The binder, an antibody Fv, covers a surface of a bacterial ASCH domain-containing protein that runs from a set of strands, across a loop, to the start of a helix. Acidic and polar side chains mix there with a tryptophan and aliphatic residues. All structures and binding outcomes described here are computational estimates, and none has been measured.

Target: MPQFNFKKQFAPAVESGKKRQTIRAKRKDGRNPHVGDTLYLFVGLRTKGCRRLGEAICKEVHQITIDYTGINVDGEWLLTVAKNELARADGFNDYYEMKDFFRKEHGLPFEGLLYKW

Starting design: VH: DVQLQESGPSLVKPSQTLSLTCSVTGDFDDDDAWSWIRKFPGNRLEYMGYVYDDGITRYNPSLKSRISITRDTSKNQYYLDLNSVTTEDTATYYCANLGGRYWGQGTLVTVSA VL: DIVLTQSPATLSVTPGNSVSLSCRASQSIVSYLHWYQQKSHESPRLLIKAASRRLSGIPSRFSGSGSGTDFTLSINSVETEDFGMYFCQQVKQQIPTFGGGTKLEIK

Here is the predicted structure of the unmutated complex.
Amino acid sequence: MPQFNFKKQFAPAVESGKKRQTIRAKRKDGRNPHVGDTLYLFVGLRTKGCRRLGEAICKEVHQITIDYTGINVDGEWLLTVAKNELARADGFNDYYEMKDFFRKEHGLPFEGLLYKW
Amino acid sequence: DVQLQESGPSLVKPSQTLSLTCSVTGDFDDDDAWSWIRKFPGNRLEYMGYVYDDGITRYNPSLKSRISITRDTSKNQYYLDLNSVTTEDTATYYCANLGGRYWGQGTLVTVSA
Amino acid sequence: DIVLTQSPATLSVTPGNSVSLSCRASQSIVSYLHWYQQKSHESPRLLIKAASRRLSGIPSRFSGSGSGTDFTLSINSVETEDFGMYFCQQVKQQIPTFGGGTKLEIK
Repeated sequence: MPQFNFKKQFAPAVESGKKRQTIRAKRKDGRNPHVGDTLYLFVGLRTKGCRRLGEAICKEVHQITIDYTGINVDGEWLLTVAKNELARADGFNDYYEMKDFFRKEHGLPFEGLLYKW
Repeated sequence: DVQLQESGPSLVKPSQTLSLTCSVTGDFDDDDAWSWIRKFPGNRLEYMGYVYDDGITRYNPSLKSRISITRDTSKNQYYLDLNSVTTEDTATYYCANLGGRYWGQGTLVTVSA
Repeated sequence: DIVLTQSPATLSVTPGNSVSLSCRASQSIVSYLHWYQQKSHESPRLLIKAASRRLSGIPSRFSGSGSGTDFTLSINSVETEDFGMYFCQQVKQQIPTFGGGTKLEIK
């Protein structure tokens, strides 16, 4: 059962339905969620403060790369407007904030999957 | 649906500039980008470059000194200019959207004295 | 430059049989690989994007697999309309490159 843990800063937007996407590294075992899977959404997963934010059906799965030059989604390097729209949909103010977050949390380039529900 | 059509000369002399037009009809996506790809005799495909609707371009480094891709969004037209052509530029030229879902029919351009 | 090597160059098959077409990249392209079909006198047709995502309207007998450097296009129960050229394309770099193609022909 796919479980996604969110940082506290994103939890209100996930719970309200304003944030309907997440970007994750691929699993080492290759058992990544697919379109049609139920996604279970949490904050504080594996802590005493664990709280369920909701569940949703995975509608889309895309390959994504975030690097110093931009964002590639499914082989398309995004235009500035599209980068900022993706960043805002992911819970950031703009692309710069999102890039800085991924650089700090994962390092760049970041390779992963974009899930939308 | 989106439809693409290439137009321009079928014969160009060496050292001249090859100029082609891609006309786009149907639902235009403001977030898309438009590409030129060519197919040489012998079935080798080469991606030449593309232009976003805001005018930002990306070019194949092998062509960067000779290629220009531009747009006129009011006419839904995209242009290829390839300078200083040689017989090695003889190919079928296609326009396509960046994602590769929509292609023109292709136009054969022969470079010959 | 990322080089894509397709094999075999020509693949002869009797309709009804299944085939697999190989594309190998000179360095990892993650899953940033597209598959195209091009029949005689036609433009390329995108079949599979991102290694495994079949486009709407593409028959289910086409499937793609692989990641990193080794990719496969599979056609289960080849039909007569499937004969033609098949190209892979890497889209990891800002300027894509194509493989040399595999010709699928009737045996």

Residues are numbered sequentially along each chain, not by an antibody convention.

## Light-chain Gln94Arg

Light-chain Gln94, in CDR-L3, rests against target Trp77. For the Gln94Arg mutant, binding probably improves, and the mutation is kept. Arginine retains the tryptophan contact, forms a salt bridge with target Asp67 and hydrogen-bonds to Thr69, including its backbone. Its length and positive charge appear to bring these groups within reach.

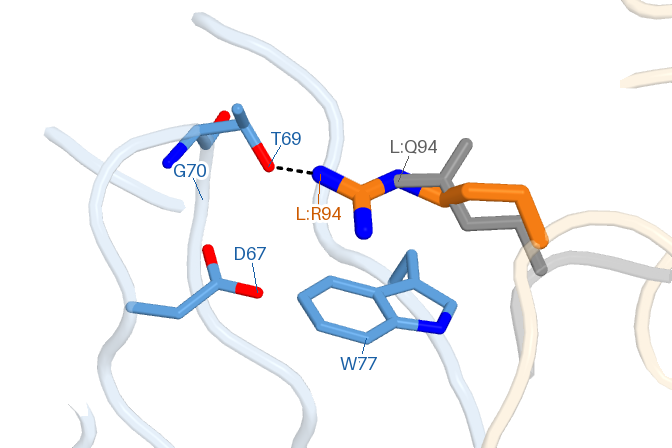
Light-chain Gln94Arg, with the old side chain gray, the new one orange, and target Asp67, Thr69, Gly70 and Trp77 blue. These views use one predicted model apiece and draw its polar contacts as dashes; the description keeps to bonds found in a majority of the models.

## Light-chain Val30Leu

Light-chain Val30, in CDR-L1, touches target Gln63. Predicted binding by the Val30Leu mutant surpasses that of the best design so far, so leucine stays. It meets target Glu111 as well as Gln63, suggesting that the longer side chain fills space that valine leaves open.

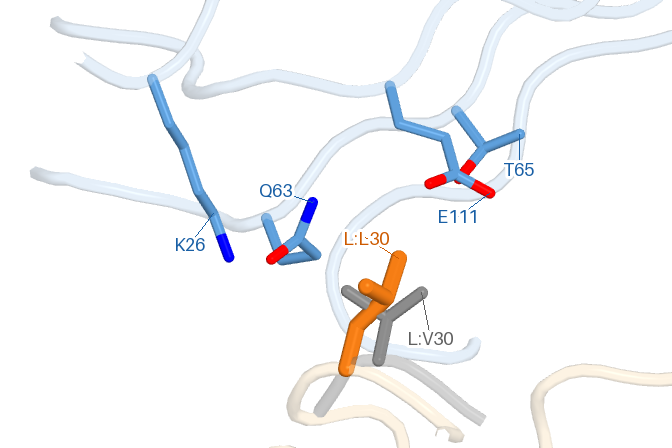
Light-chain Val30Leu with target Lys26, Gln63, Thr65 and Glu111.

## Light-chain Tyr32Ser

Light-chain Tyr32 lies across target Gln63, Thr65, Asn72, Asp74 and Gly75, hydrogen-bonding to the side chain and backbone of Thr65. For the Tyr32Ser mutant, the expected strength of binding shrinks sharply, and tyrosine is retained. The complex cannot be modelled reliably, so its contacts are unknown. Serine is presumably too small to replace the ring or reach Thr65.

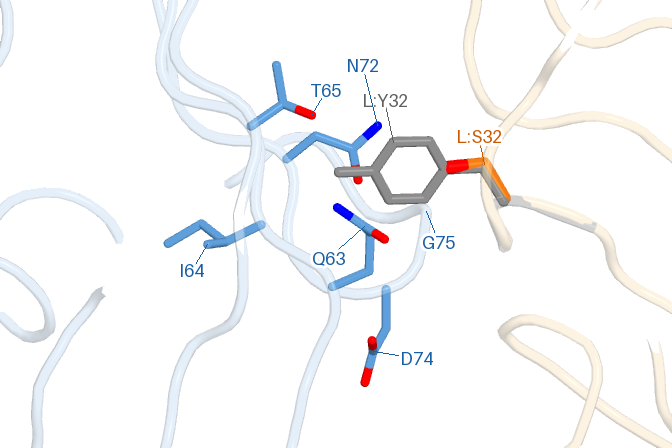
Light-chain Tyr32Ser, laid onto the earlier design's pose, with target Gln63, Thr65, Asn72, Asp74 and Gly75.

## Light-chain Leu30Ser

Light-chain Leu30 sits against target Gln63 and Glu111. In the Leu30Ser mutant, the modelled interaction is weakened, and the mutation is dropped. Serine hydrogen-bonds to Glu111 but gives up the packing against both residues. As with valine, a smaller side chain seems to fit less well, even among polar neighbors.

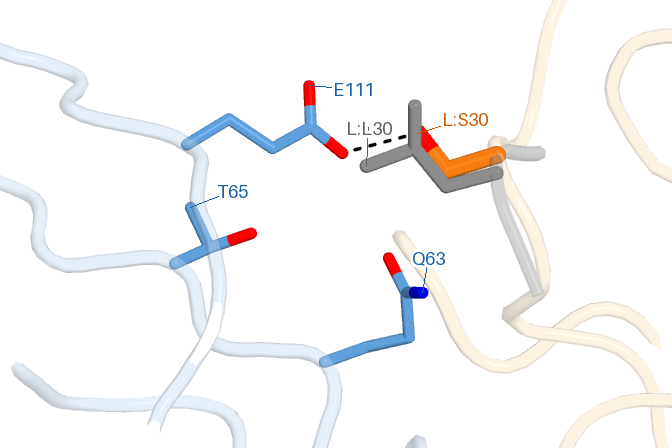
Light-chain Leu30Ser with target Gln63, Thr65 and Glu111.

## Light-chain Ser31Asn

Light-chain Ser31 only grazes target Gln63. With Ser31Asn in place, the binder is predicted to outperform the best design so far by a wide margin, and the mutation is carried forward. Asparagine settles against Gln63 and hydrogen-bonds to target Asp74, probably because its amide reaches farther than serine's hydroxyl. Elsewhere, heavy-chain Tyr52 gains a hydrogen bond to the backbone of target Leu78, and heavy-chain Asp53 bonds to the backbone and side chain of target Thr80. The whole Fv may sit a little differently.

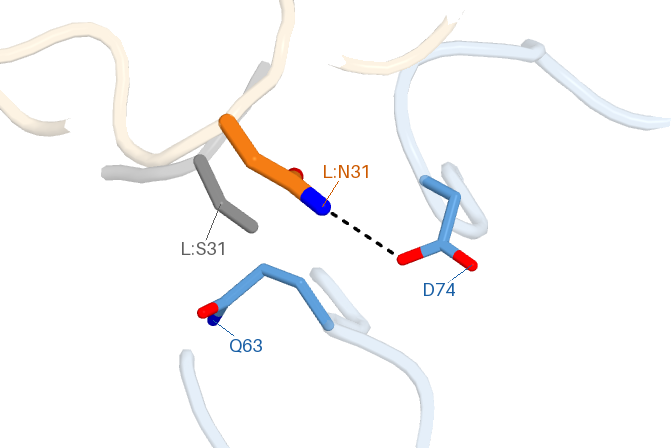
Light-chain Ser31Asn with target Gln63 and Asp74.

## Light-chain Tyr32Asn

Light-chain Tyr32 still covers the patch around target Thr65, Asn72 and Gly75. For the Tyr32Asn mutant, binding probably deteriorates, so tyrosine remains. Asparagine touches only Gly75, hydrogen-bonding to its backbone, and the heavy-chain bonds to target Leu78 and Thr80 disappear. Together with the serine mutant, this suggests that a small polar group cannot stand in for the broad phenolic ring.

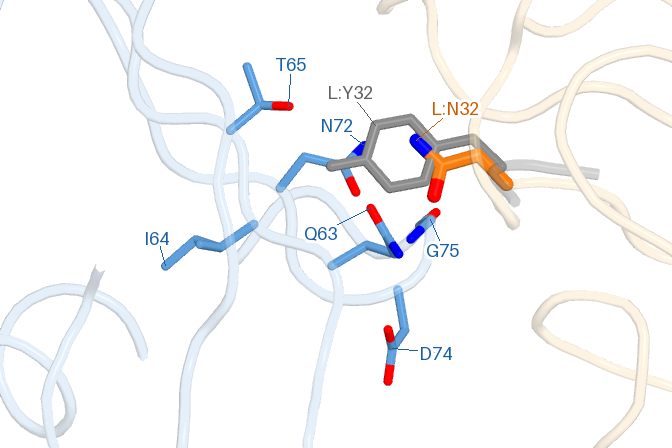
Light-chain Tyr32Asn with target Gln63, Thr65, Asn72, Asp74 and Gly75.

## Light-chain Asn31Asp

Light-chain Asn31 touches target Gln63 and hydrogen-bonds to Asp74. Computed binding by the Asn31Asp mutant falls far behind that of the best design so far, and the mutation is discarded. Aspartate has nearly the same shape and still meets Gln63, but it replaces a hydrogen-bond donor with a negative charge beside Asp74. Repulsion is a likely cause of the decline. The heavy-chain bonds to target Leu78 and Thr80 are lost too, although heavy-chain Asp31 now touches target Leu79.

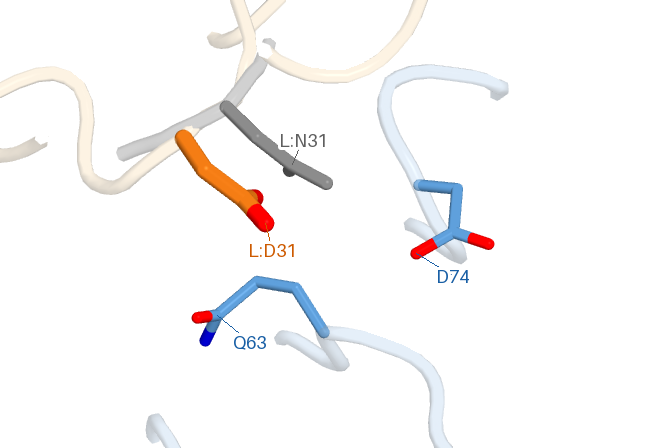
Light-chain Asn31Asp with target Gln63 and Asp74.

## Heavy-chain Tyr52Ile

Heavy-chain Tyr52, in CDR-H2, leans on target Leu79 and hydrogen-bonds to the backbone of Trp77 and Leu78. In the Tyr52Ile mutant, the predicted interaction is preserved, but without a gain the mutation is not adopted. Isoleucine keeps only the Leu79 contact. Heavy-chain Asp53 lets go of target Thr80, while heavy-chain Asp31 meets target Val81. The lost hydrogen bonds may contribute little, or the new packing may offset them.

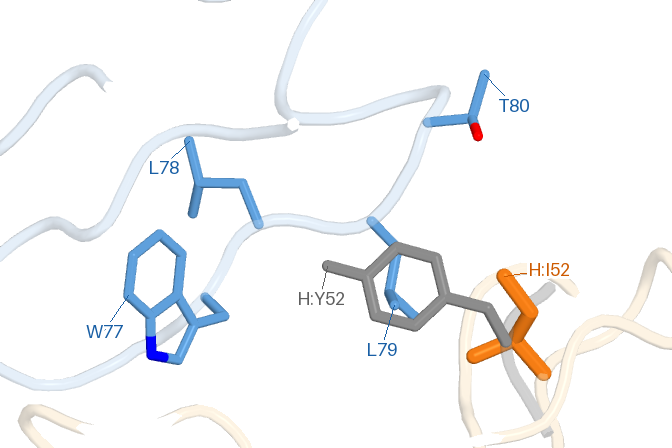
Heavy-chain Tyr52Ile with target Trp77, Leu78, Leu79 and Thr80.

## Light-chain Lys92Tyr

Light-chain Lys92, in CDR-L3, forms a salt bridge with target Glu111. With Lys92Tyr in place, the binder is expected to match the best design so far, and lysine stays. Tyrosine hydrogen-bonds to the same glutamate, while heavy-chain Asp53 loses its packing against target Thr80. A neutral donor apparently serves Glu111 about as well as a charged one.

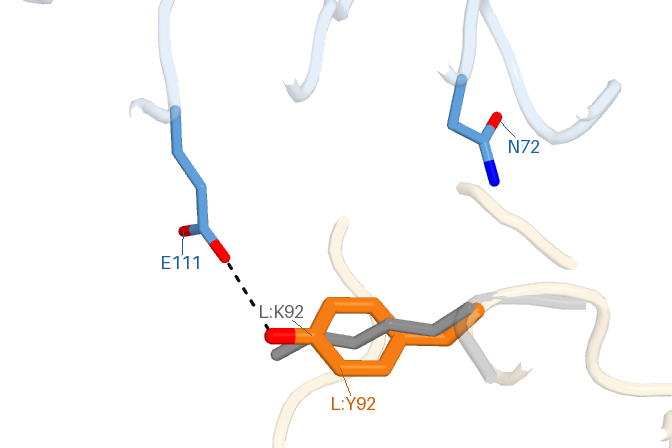
Light-chain Lys92Tyr with target Asn72 and Glu111.

## Heavy-chain Asp54Glu and light-chain Val91Thr

Heavy-chain Asp54, in CDR-H2, just brushes target Thr80. Light-chain Val91, in CDR-L3, lies against target Gly75, and its backbone hydrogen-bonds to Asn72 and Trp77. For the mutant combining Asp54Glu and Val91Thr, binding probably improves, and both mutations are kept.

Threonine preserves valine's branched shape and contacts while adding a hydrogen bond to the Gly75 backbone. The glutamate finds no lasting partner. Heavy-chain Ala33 now touches target Leu79, while the heavy chain loses its bonds to the backbone of target Leu78 and Thr80, and its Asp53 no longer packs against Thr80. The new hydroxyl is a plausible source of the gain, but neither mutation is tested alone, so neither can be credited.

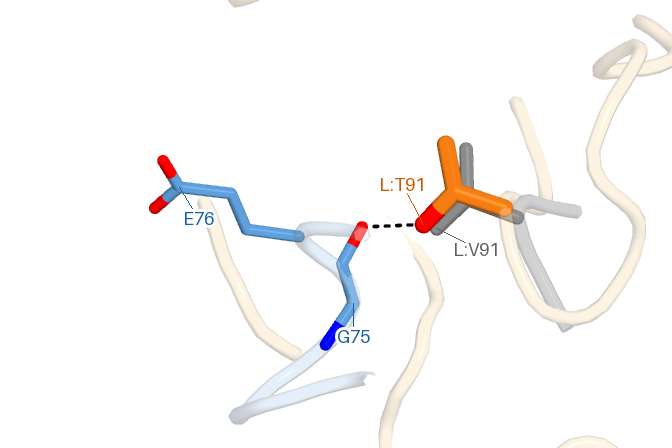
Light-chain Val91Thr with target Gly75 and Glu76.

## Light-chain Gln93Thr

Light-chain Gln93 hydrogen-bonds to target Trp77 through its own backbone. Predicted binding by the Gln93Thr mutant resembles that of the best design so far, and glutamine is retained. Threonine makes the same bond, which probably depends little on the side chain.

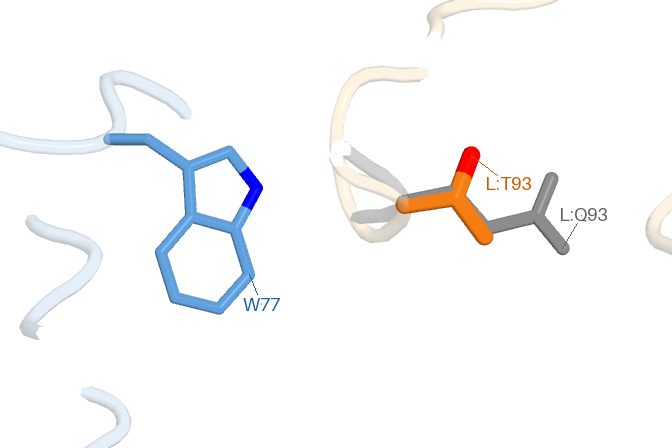
Light-chain Gln93Thr with target Trp77.

## Light-chain Ile29Val

Light-chain Ile29, in CDR-L1, has no consistent contact with the target. For the Ile29Val mutant, the computed strength of binding persists, and the design is left as it is. Valine also stays clear of the target, and the loop seems to tolerate the smaller residue.

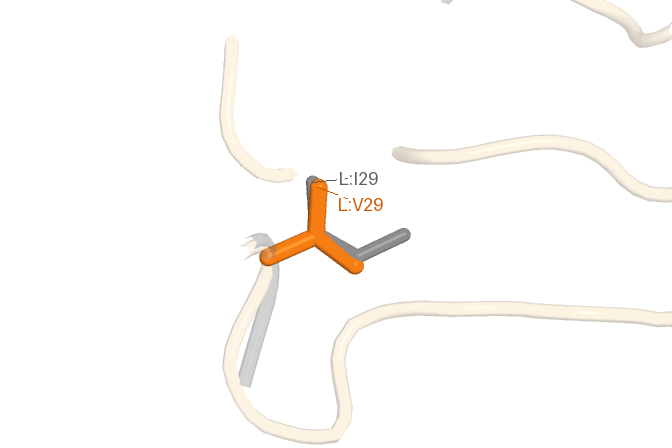
Light-chain Ile29Val, with no target residue near enough to draw.

## Heavy-chain Gly99Asn

Heavy-chain Gly99, in CDR-H3, lacks a stable target partner. In the Gly99Asn mutant, the modelled interaction is about as strong as before, so glycine stays. Asparagine finds no partner either. Heavy-chain Leu98 now touches target Leu79, and light-chain Lys49 forms a salt bridge with target Glu76. The contacts do not explain the lack of a gain.

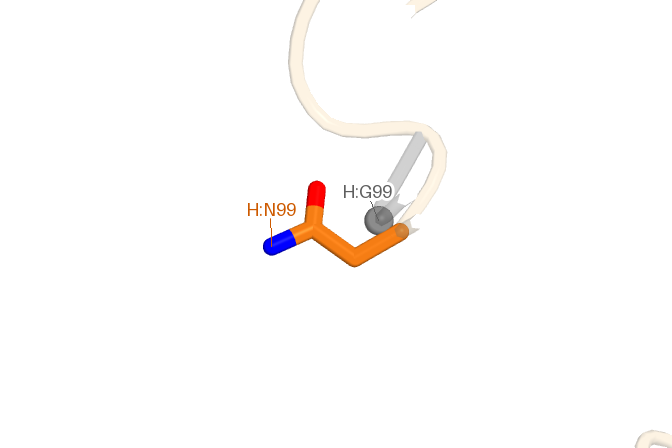
Heavy-chain Gly99Asn, with no target residue near enough to draw.

## Heavy-chain Asp32Glu

Heavy-chain Asp32, in CDR-H1, makes glancing contact with target Leu79. With Asp32Glu in place, the binder is predicted to match the best design so far, and the mutation is set aside. The contact remains marginal, and a longer acid presumably offers leucine nothing more.

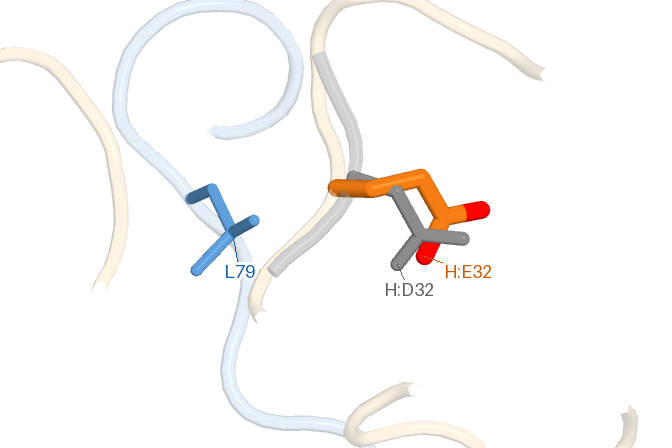
Heavy-chain Asp32Glu with target Leu79.

## Heavy-chain Asp31Asn

Heavy-chain Asp31 rests on target Val81 in the helix. For the Asp31Asn mutant, binding probably persists unchanged, and aspartate remains. Asparagine packs in the same way, suggesting that charge matters little at this contact.

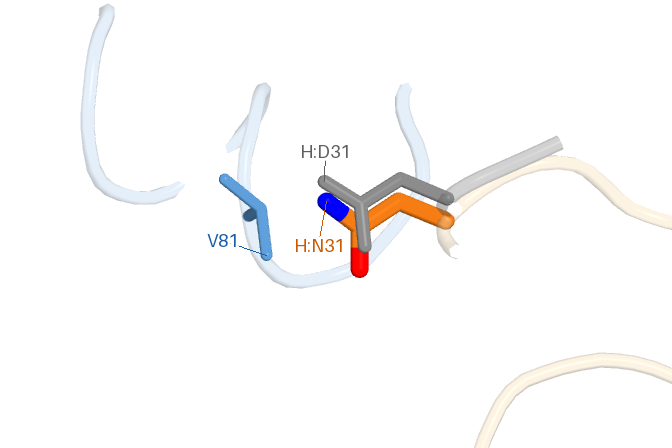
Heavy-chain Asp31Asn with target Val81.

## Heavy-chain Asp53Glu

Heavy-chain Asp53, in CDR-H2, hydrogen-bonds to the side chain of target Thr80. Expected binding by the Asp53Glu mutant resembles that of the best design so far, so the mutation is not kept. Glutamate bonds to the Thr80 backbone as well, but the cost of ordering a more flexible side chain may cancel the benefit.

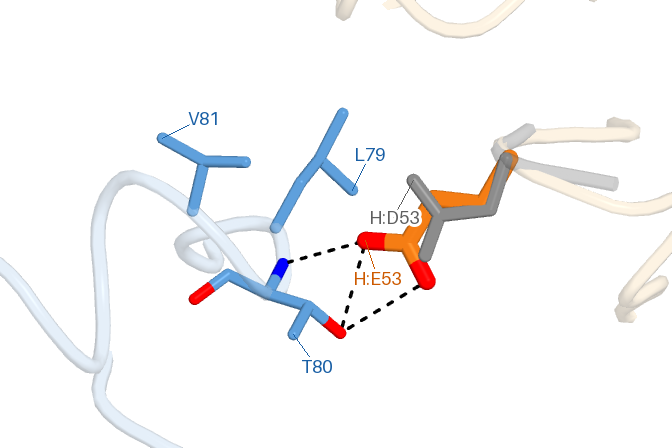
Heavy-chain Asp53Glu with target Leu79, Thr80 and Val81.

## What the predictions favor

The best design overall carries light-chain Val30Leu, Ser31Asn, Val91Thr and Gln94Arg, with heavy-chain Asp54Glu. Its interface is modelled with confidence, and it is predicted to bind far better than the starting design.

Final design: VH: DVQLQESGPSLVKPSQTLSLTCSVTGDFDDDDAWSWIRKFPGNRLEYMGYVYDEGITRYNPSLKSRISITRDTSKNQYYLDLNSVTTEDTATYYCANLGGRYWGQGTLVTVSA VL: DIVLTQSPATLSVTPGNSVSLSCRASQSILNYLHWYQQKSHESPRLLIKAASRRLSGIPSRFSGSGSGTDFTLSINSVETEDFGMYFCQQTKQRIPTFGGGTKLEIK

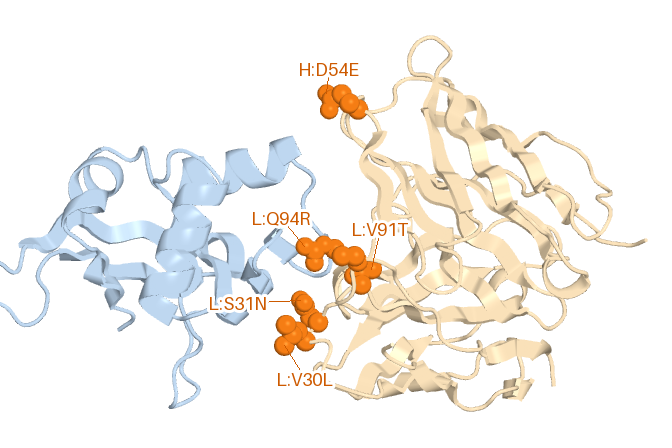
The final complex, with the target pale blue, the binder pale orange and side chains that differ from the start as orange spheres.

The predictions favor an interface carried by the light chain. In CDR-L1, they call for leucine's bulk at position 30 against target Gln63 and Glu111, a neutral amide at 31 to bond with target Asp74, and tyrosine at 32 to cover the patch around target Thr65. In CDR-L3, they favor arginine at 94 to reach target Asp67 and Thr69, and accept lysine or tyrosine as the donor at 92. The backbone of that loop holds target Asn72 and Trp77. Threonine at light-chain 91 is supported only in combination with heavy-chain Glu54.

The heavy chain covers target Leu79, Thr80 and Val81, and the single mutations tried in it make little predicted difference. The choices the predictions disfavor lie in the light chain: small polar residues at positions 30 and 32, and a negative charge at 31 beside target Asp74.